Q: The target is UPF0102 protein SAMN02745129_3518, from Pseudomonadota.

Target sequence: MTRARGDWAEQRACDFLQAQGLTPLARNVHCRFGEVDLVMQASNQLVFVEVKYRRSGGFGGASAAVTPAKQQKLRLAAQWYLQQHGWEDRPCRFDVVAMTGEHIDWIENAF

Starting minibinder: METNIERLERLFRENPDELFLLQLSPDGGAMDLTAAATGEEVARFTFASAAERRAFVEANRELRRAYGQ

A model of the two together, with the target as the first chain:
């Protein structure tokens, strides 16, 4: 159930971002330094996406905040991904897709 | 003085067990070299031209291959 809901949330976030004009490049990128849920492209910019899901919980719903430790892991995983593809000199950014129930908040340049 | 490529070569030679990660700086004006083990920036490189930057990126790839990265 939890794994199936996590896969659902990532697919839904990907579909949402595609509808906004982004092109999916990869999903669930793992390396020994961290992981990235989605890798998308917006024009010439690479977009590394953290997907967060929470059941509806009122005022304390899904937070777009990503801890400094998690930010560092995401940055390292992104740098590794860029290097593996020969994209070291491409601009990139980090977005969050925060999902509370059926509501989607897309936070560009979250960190 | 030491060129960008000479400096890069020295970093690899002096730290043969370090995994380096090269990335365009957030402002687009430089490239940053990070030590993966610590996540810390170990060097920042600026370039007089896009051609110099491209040559530098290729040199980094060659050094990575030479050091088994």
């Amino acid at each position: 159930m939890t794994r199936a809901r996590g896969d659902w949330a990532e697919q839904r976030a990907c579909d949402f971002l595609q509808a906004q004009g982004l092109t999916p490049l990869a999903r669930n990128v793992h390396c020994r330094f961290g992981e990235v849920d989605l890798v998308m492209q917006a024009s010439n910019q690479l977009v590394f996406v953290e997907v967060k899901y929470r059941r509806s919980g009122g005022f304390g719903g899904a937070s777009a905040a990503v801890t400094p430790a998690k930010q560092q892991k995401l940055r390292l995983a992104a740098q590794w991904y860029l290097q593996q593809h020969g994209w070291e000199d491409r601009p990139c950014r980090f977005d969050v897709v925060a999902m509370t129930g059926e509501h989607i908040d897309w936070i560009e340049n979250a960190f | 003085m030491e060129t960008n490529i000479e400096r890069l070569e020295r970093l690899f030679r002096e730290n043969p067990d370090e995994l380096f990660l090269l990335q365009l700086s957030p402002d687009g004006g430089a490239m940053d070299l990070t030590a993966a083990a610590t996540g810390e920036e170990v060097a920042r490189f600026t370039f007089a031209s896009a051609a110099e930057r491209r040559a530098f990126v290729e040199a980094n790839r060659e050094l990575r291959r030479a050091y088994g990265q």

A: All structures and binding outcomes here come from computation, and none has been measured.

Q: In the binder's first strand, L21 packs on target Q79 and W80; in its second, M31 packs on target E88 and D89. Do L21Y and M31Y reduce predicted affinity?

A: Yes, it decreases. The binder shifts, with Y21 against target R75 and L76, and Y31 hydrogen-bonding to target E88 and D89. Binder Q23 loses target Q79, so the bulkier rings may disturb the fit.

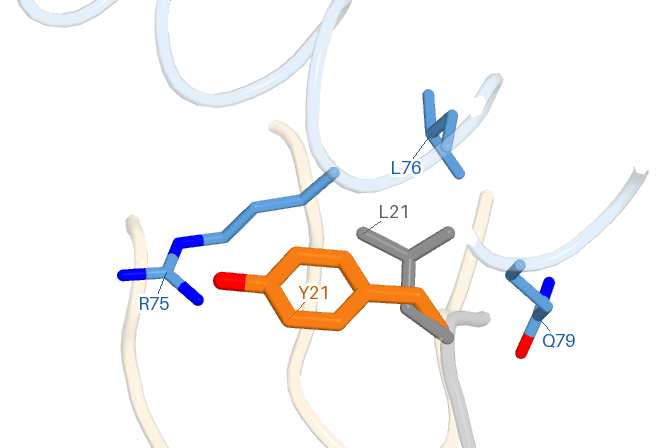
L21Y near target R75, L76 and Q79, overlaid in the new pose, with the old side chain gray, the new orange and target residues blue. Here and below, any dashes link polar atoms that lie close in one sampled model; the description keeps to bonds found in a majority of the models.

Q: Binder L24, in the first strand, pairs backbones with target E88 and packs on D89 and P91. R64, in the second helix, touches target Q83 and forms a salt bridge with E88. Do L24V and R64G tend to improve or spoil binding?

A: They are predicted to spoil it badly, leaving no reliable binding mode. Losing both leucine's reach and arginine's charge could explain this.

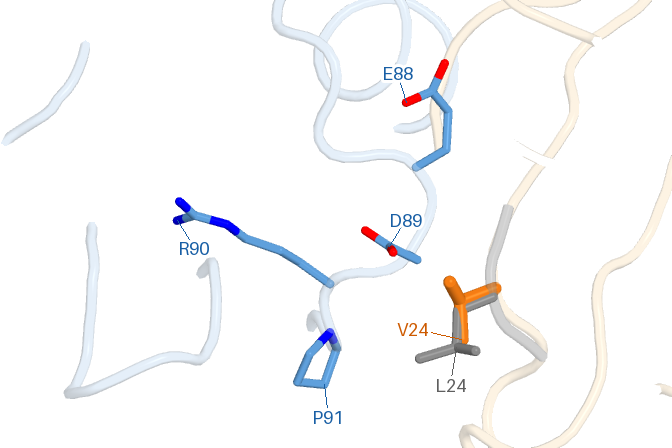
L24V overlaid on the earlier pose, near target E88, D89, R90 and P91.

Q: Is binding preserved with L24H, at that same strand position, and N60A, where the binder's second helix grazes target Q83 and E88?

A: No, predicted binding is reduced. The binder sits differently, and neither new residue keeps a consistent contact. Polar histidine may replace leucine's packing poorly.

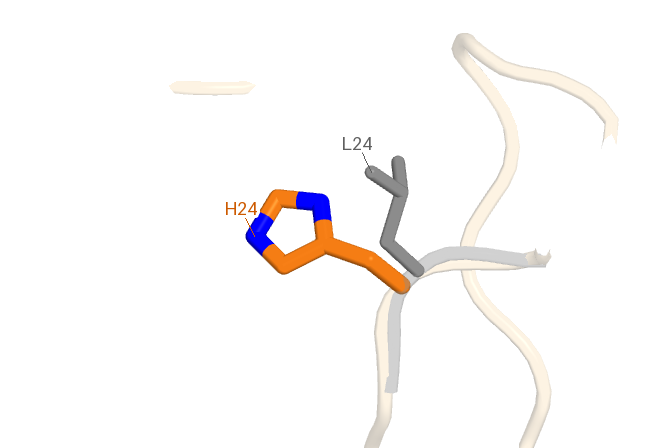
L24H overlaid in the new pose, with no target residue close enough to draw.

Q: Binder T34, in the second strand, only brushes target L76 and Q79. Does T34S reduce affinity?

A: Yes, predicted affinity decreases, and the binder's placement becomes uncertain. Such faint contacts hardly explain that, though threonine's branched side chain may support the strand.

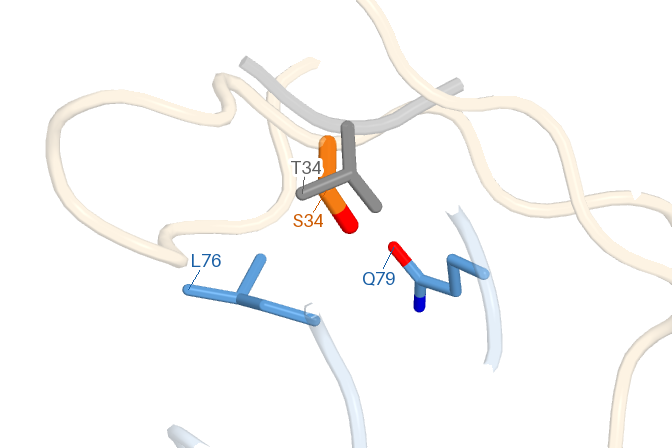
T34S near target L76 and Q79.

Q: Binder Q23, in the first strand, hydrogen-bonds to target Q79 and packs on Q79 and L82. Does Q23M help or harm binding?

A: It helps in the model, making this the best design so far. M23 gives up the hydrogen bond but keeps the packing and reaches target C92 and F94, a nonpolar patch that probably suits methionine. Binder T34 now hydrogen-bonds to target Q79.

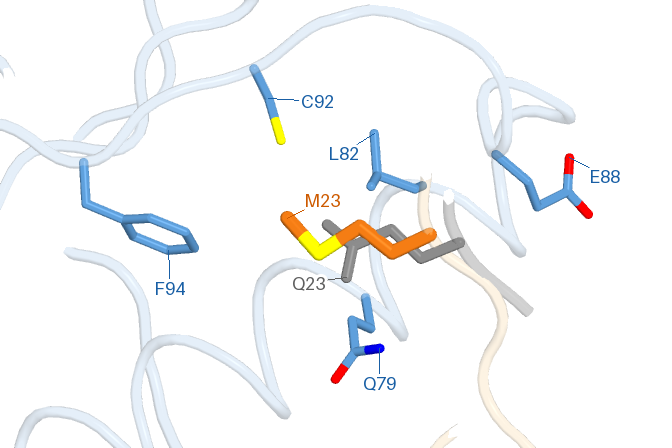
Q23M among target Q79, L82, C92 and F94.

Q: In the binder's second helix, V57 now packs on target D89, while R64 meets target Q83 and E88. Is binding preserved with V57Y and R64T?

A: No, predicted binding falls sharply. Y57 hydrogen-bonds to target G86 and E88, but T64 loses the salt bridge and scarcely reaches target Q83. Binder L22 and R61 also lose hydrogen bonds, so the gains probably cannot cover the losses.

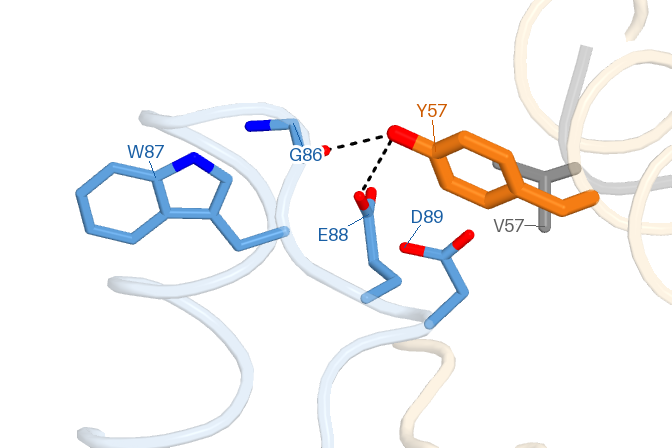
V57Y near target G86, W87, E88 and D89.

Q: Binder L24 pairs with target E88 and packs on D89, R90 and P91, while loop residue G39 skims target Q72 and L76. Do L24V and G39S reduce affinity?

A: Yes, it is expected to decrease. S39 packs on target Q72, but V24 loses target P91 and the backbone bond. Valine may be too short here.

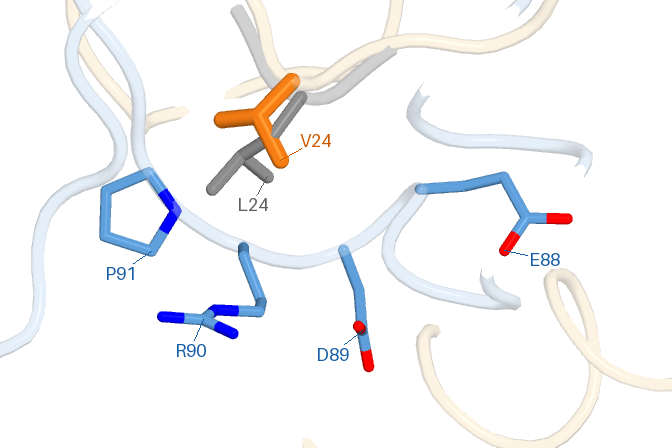
L24V near target E88, D89, R90 and P91.

Q: Binder L19, in a loop, packs on target F33, and D32, in the second strand, grazes target Q79. Do L19V and D32L improve or spoil binding?

A: They improve predicted binding, and this becomes the best design so far. Both keep their predecessors' contacts, while binder L21 gains target F33. The smaller valine may make room, but neither substitution can be credited alone.

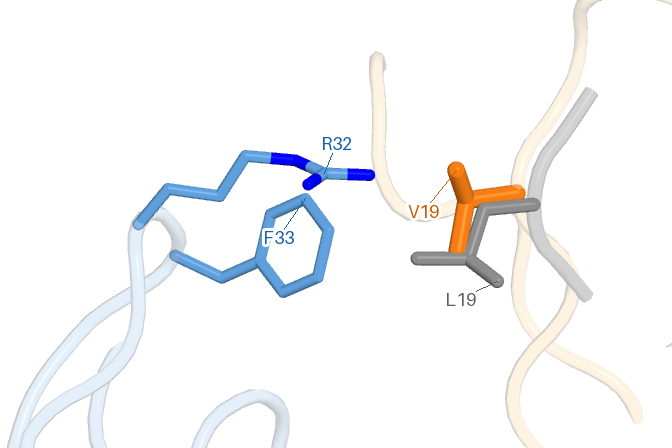
L19V near target R32 and F33.

Q: Binder G39 still skims target Q72 and L76, and R64 now only packs on target Q83. Is binding preserved with G39E and R64E?

A: No, it is predicted to be greatly reduced, with no dependable placement. A negative charge at binder position 64 may be repelled by nearby target E88.

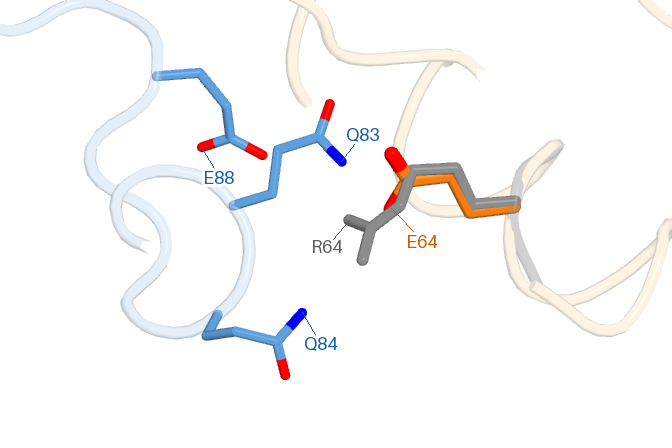
R64E overlaid on the earlier pose, near target Q83, Q84 and E88.

Q: Binder T34 hydrogen-bonds to target Q79, while loop residue E41 has no lasting target contact. Do T34S and E41L reduce affinity?

A: Yes, modelled affinity decreases. S34 loses the bond and only brushes target L76 and Q79, while L41 adds no contact. Serine may hold this strand less firmly.

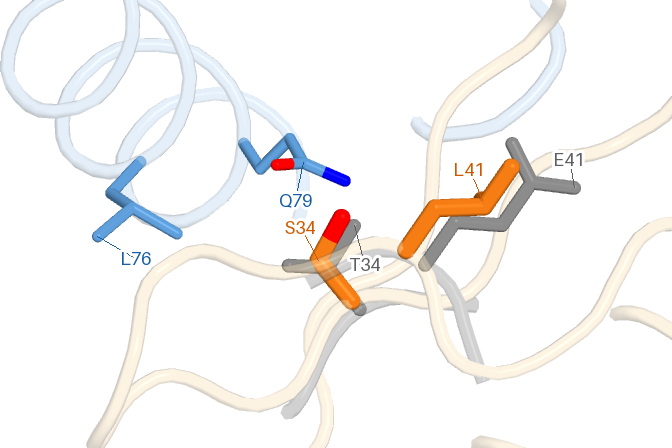
T34S and E41L, with target L76 and Q79.

Q: What about T34S with S25M, at a binder loop position without regular target contact: does that improve or spoil binding?

A: It spoils predicted binding severely. The complex is too uncertain for contacts to show why.

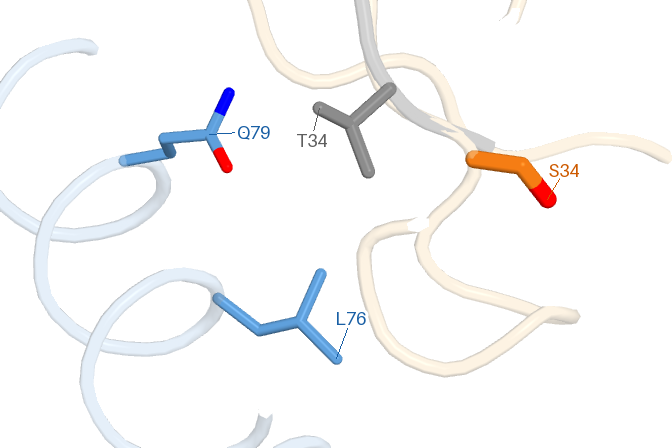
T34S overlaid on the earlier pose, near target L76 and Q79.

Q: Is binding preserved with T34S alone, now that binder T34 bonds to target Q79?

A: No, computed binding is reduced, although S34 keeps that bond. Threonine's methyl group, or its preference for strands, probably matters beyond the hydroxyl.

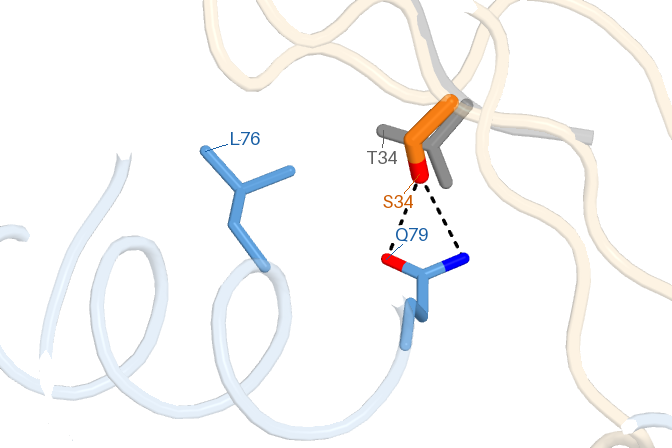
T34S beside target L76 and Q79.

Q: Binder loop residue A36 packs on target F33, and R64 on target Q83. Do A36I and R64A reduce affinity?

A: Yes, predicted affinity drops steeply. I36 still meets target F33, but A64 loses contact, and binder L22 loses its backbone bond to target Q83. Arginine's length may help seat this region.

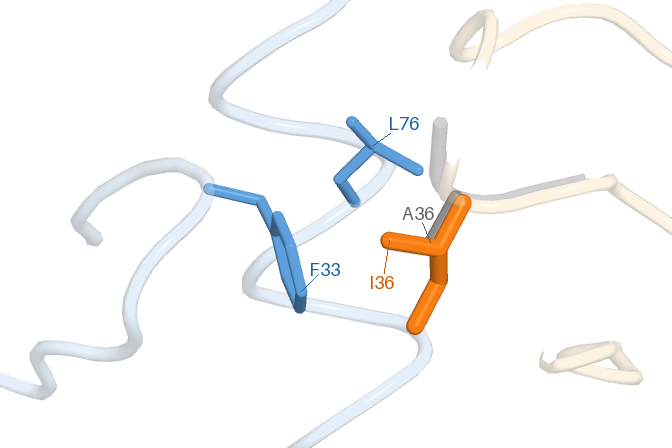
A36I near target F33 and L76.

Q: In the binder's second helix, R54 grazes target D89 and R64 rests on target Q83. Do R54F and R64D improve or spoil binding?

A: They spoil it markedly in the model. D64 hydrogen-bonds to target Q83, while F54 has no consistent partner. Removing positive charge and adding negative charge near target E88 and D89 is probably unfavorable.

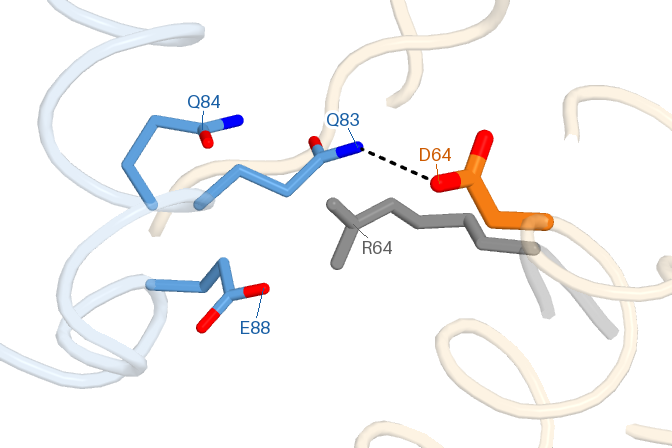
R64D near target Q83, Q84 and E88.

Q: Is binding preserved when A36I, facing target F33, joins R64E, facing target Q83?

A: No, predicted binding is far weaker, and no convincing arrangement emerges. Charge repulsion is again plausible, though isoleucine may contribute.

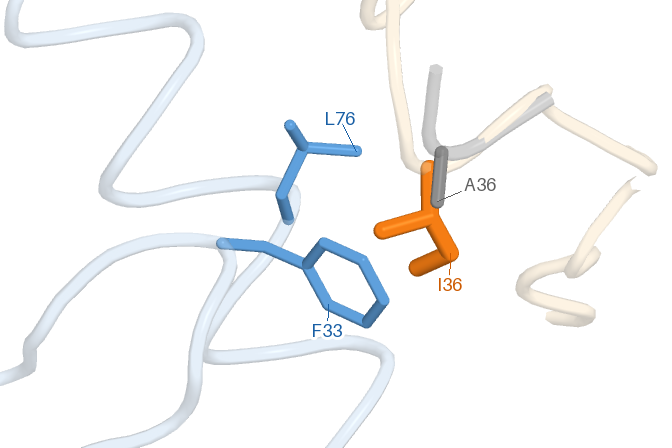
A36I overlaid on the earlier pose, near target F33 and L76.

Q: Binder L21 now packs on target F33, L76, Q79 and W80, and its backbone bonds to Q79. Does L21W reduce affinity?

A: Yes, a large decrease is predicted. W21 keeps only packing on target L76 and Q79, and binder V19 loses target F33. Tryptophan seems too bulky for a space that fits leucine.

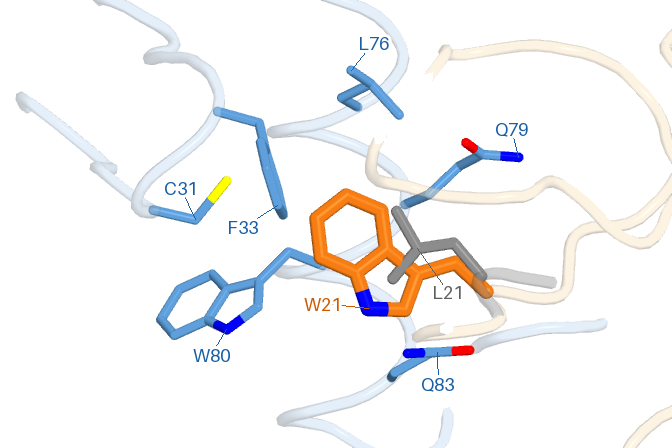
L21W among target F33, L76, Q79 and W80.

Q: Binder R61, in the second helix, bonds to the backbone of target G86 and forms a salt bridge with E88. Does R61K, with L21E in the strand facing target L76 and W80, improve or spoil binding?

A: It spoils predicted binding heavily, leaving the placement unresolved. Glutamate probably suits those nonpolar neighbors poorly, and lysine may not reproduce arginine's hydrogen bonds.

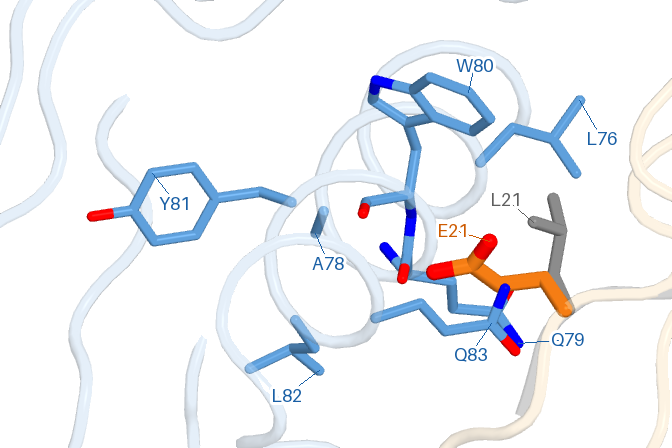
L21E overlaid on the earlier pose, near target L76, Q79 and W80.

Q: Binder V19 packs on target F33, and M23 on target Q79 and F94. Is binding preserved with V19I and M23F?

A: Preserved and improved, by prediction, so both are kept. The binder shifts, and I19 leaves target F33 to graze L76. F23 packs on target R75, A78, Q79, L82, C92 and F94, while binder L24 switches its backbone pairing from target E88 to C92. The ring probably fills this patch more fully, although its effect is not isolated.

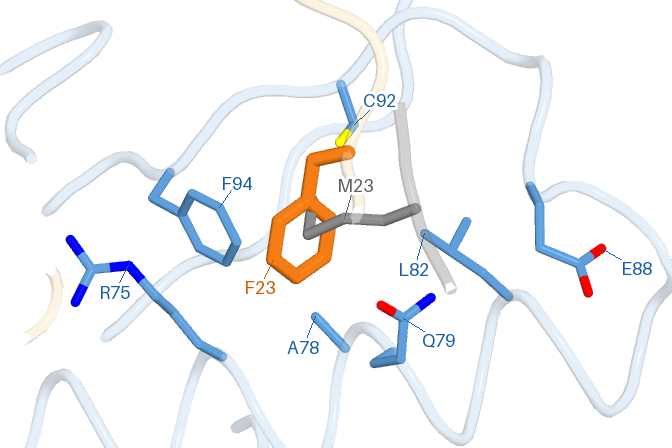
M23F among target R75, A78, Q79, L82, C92 and F94.

Q: Which design is best overall?

A: That one, carrying L19I, Q23F and D32L relative to the start. It is predicted to bind far better, with a confidently modelled interface.

Final sequence: METNIERLERLFRENPDEIFLLFLSPDGGAMLLTAAATGEEVARFTFASAAERRAFVEANRELRRAYGQ

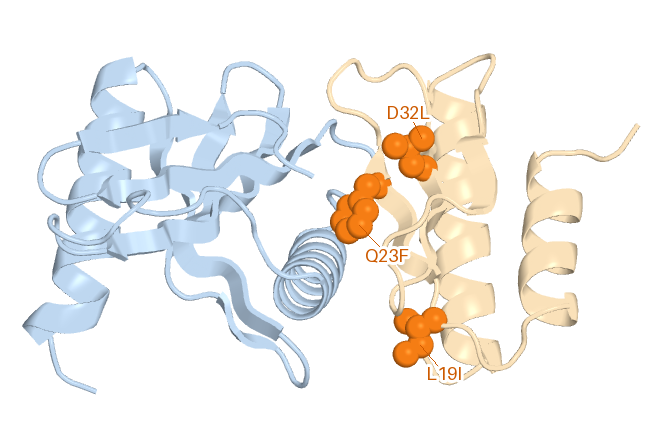
The final complex, with the target pale blue, the binder pale orange and side chains that differ from the start as orange spheres.

Q: What does this target want from a binder?

A: The predictions favor a nonpolar first strand: leucine at 21 against target R75, L76 and Q79, a large hydrophobic side chain at 23 reaching target L82, C92 and F94, and leucine at 24 along target D89 to P91. The backbones of binder L22, L24 and P26 bond to target Q79, C92 and Q45, respectively.

On the binder's second helix, they favor arginines, with R61 pairing with target E88 and R64 bonding to target Q83. Every variant replacing R64 fares far worse, though each also carries another substitution.

They disfavor tryptophan at binder position 21 and serine at 34. On the weaker evidence of paired substitutions, they also disfavor tyrosine or glutamate at 21, valine or histidine at 24, and short or acidic side chains at 64.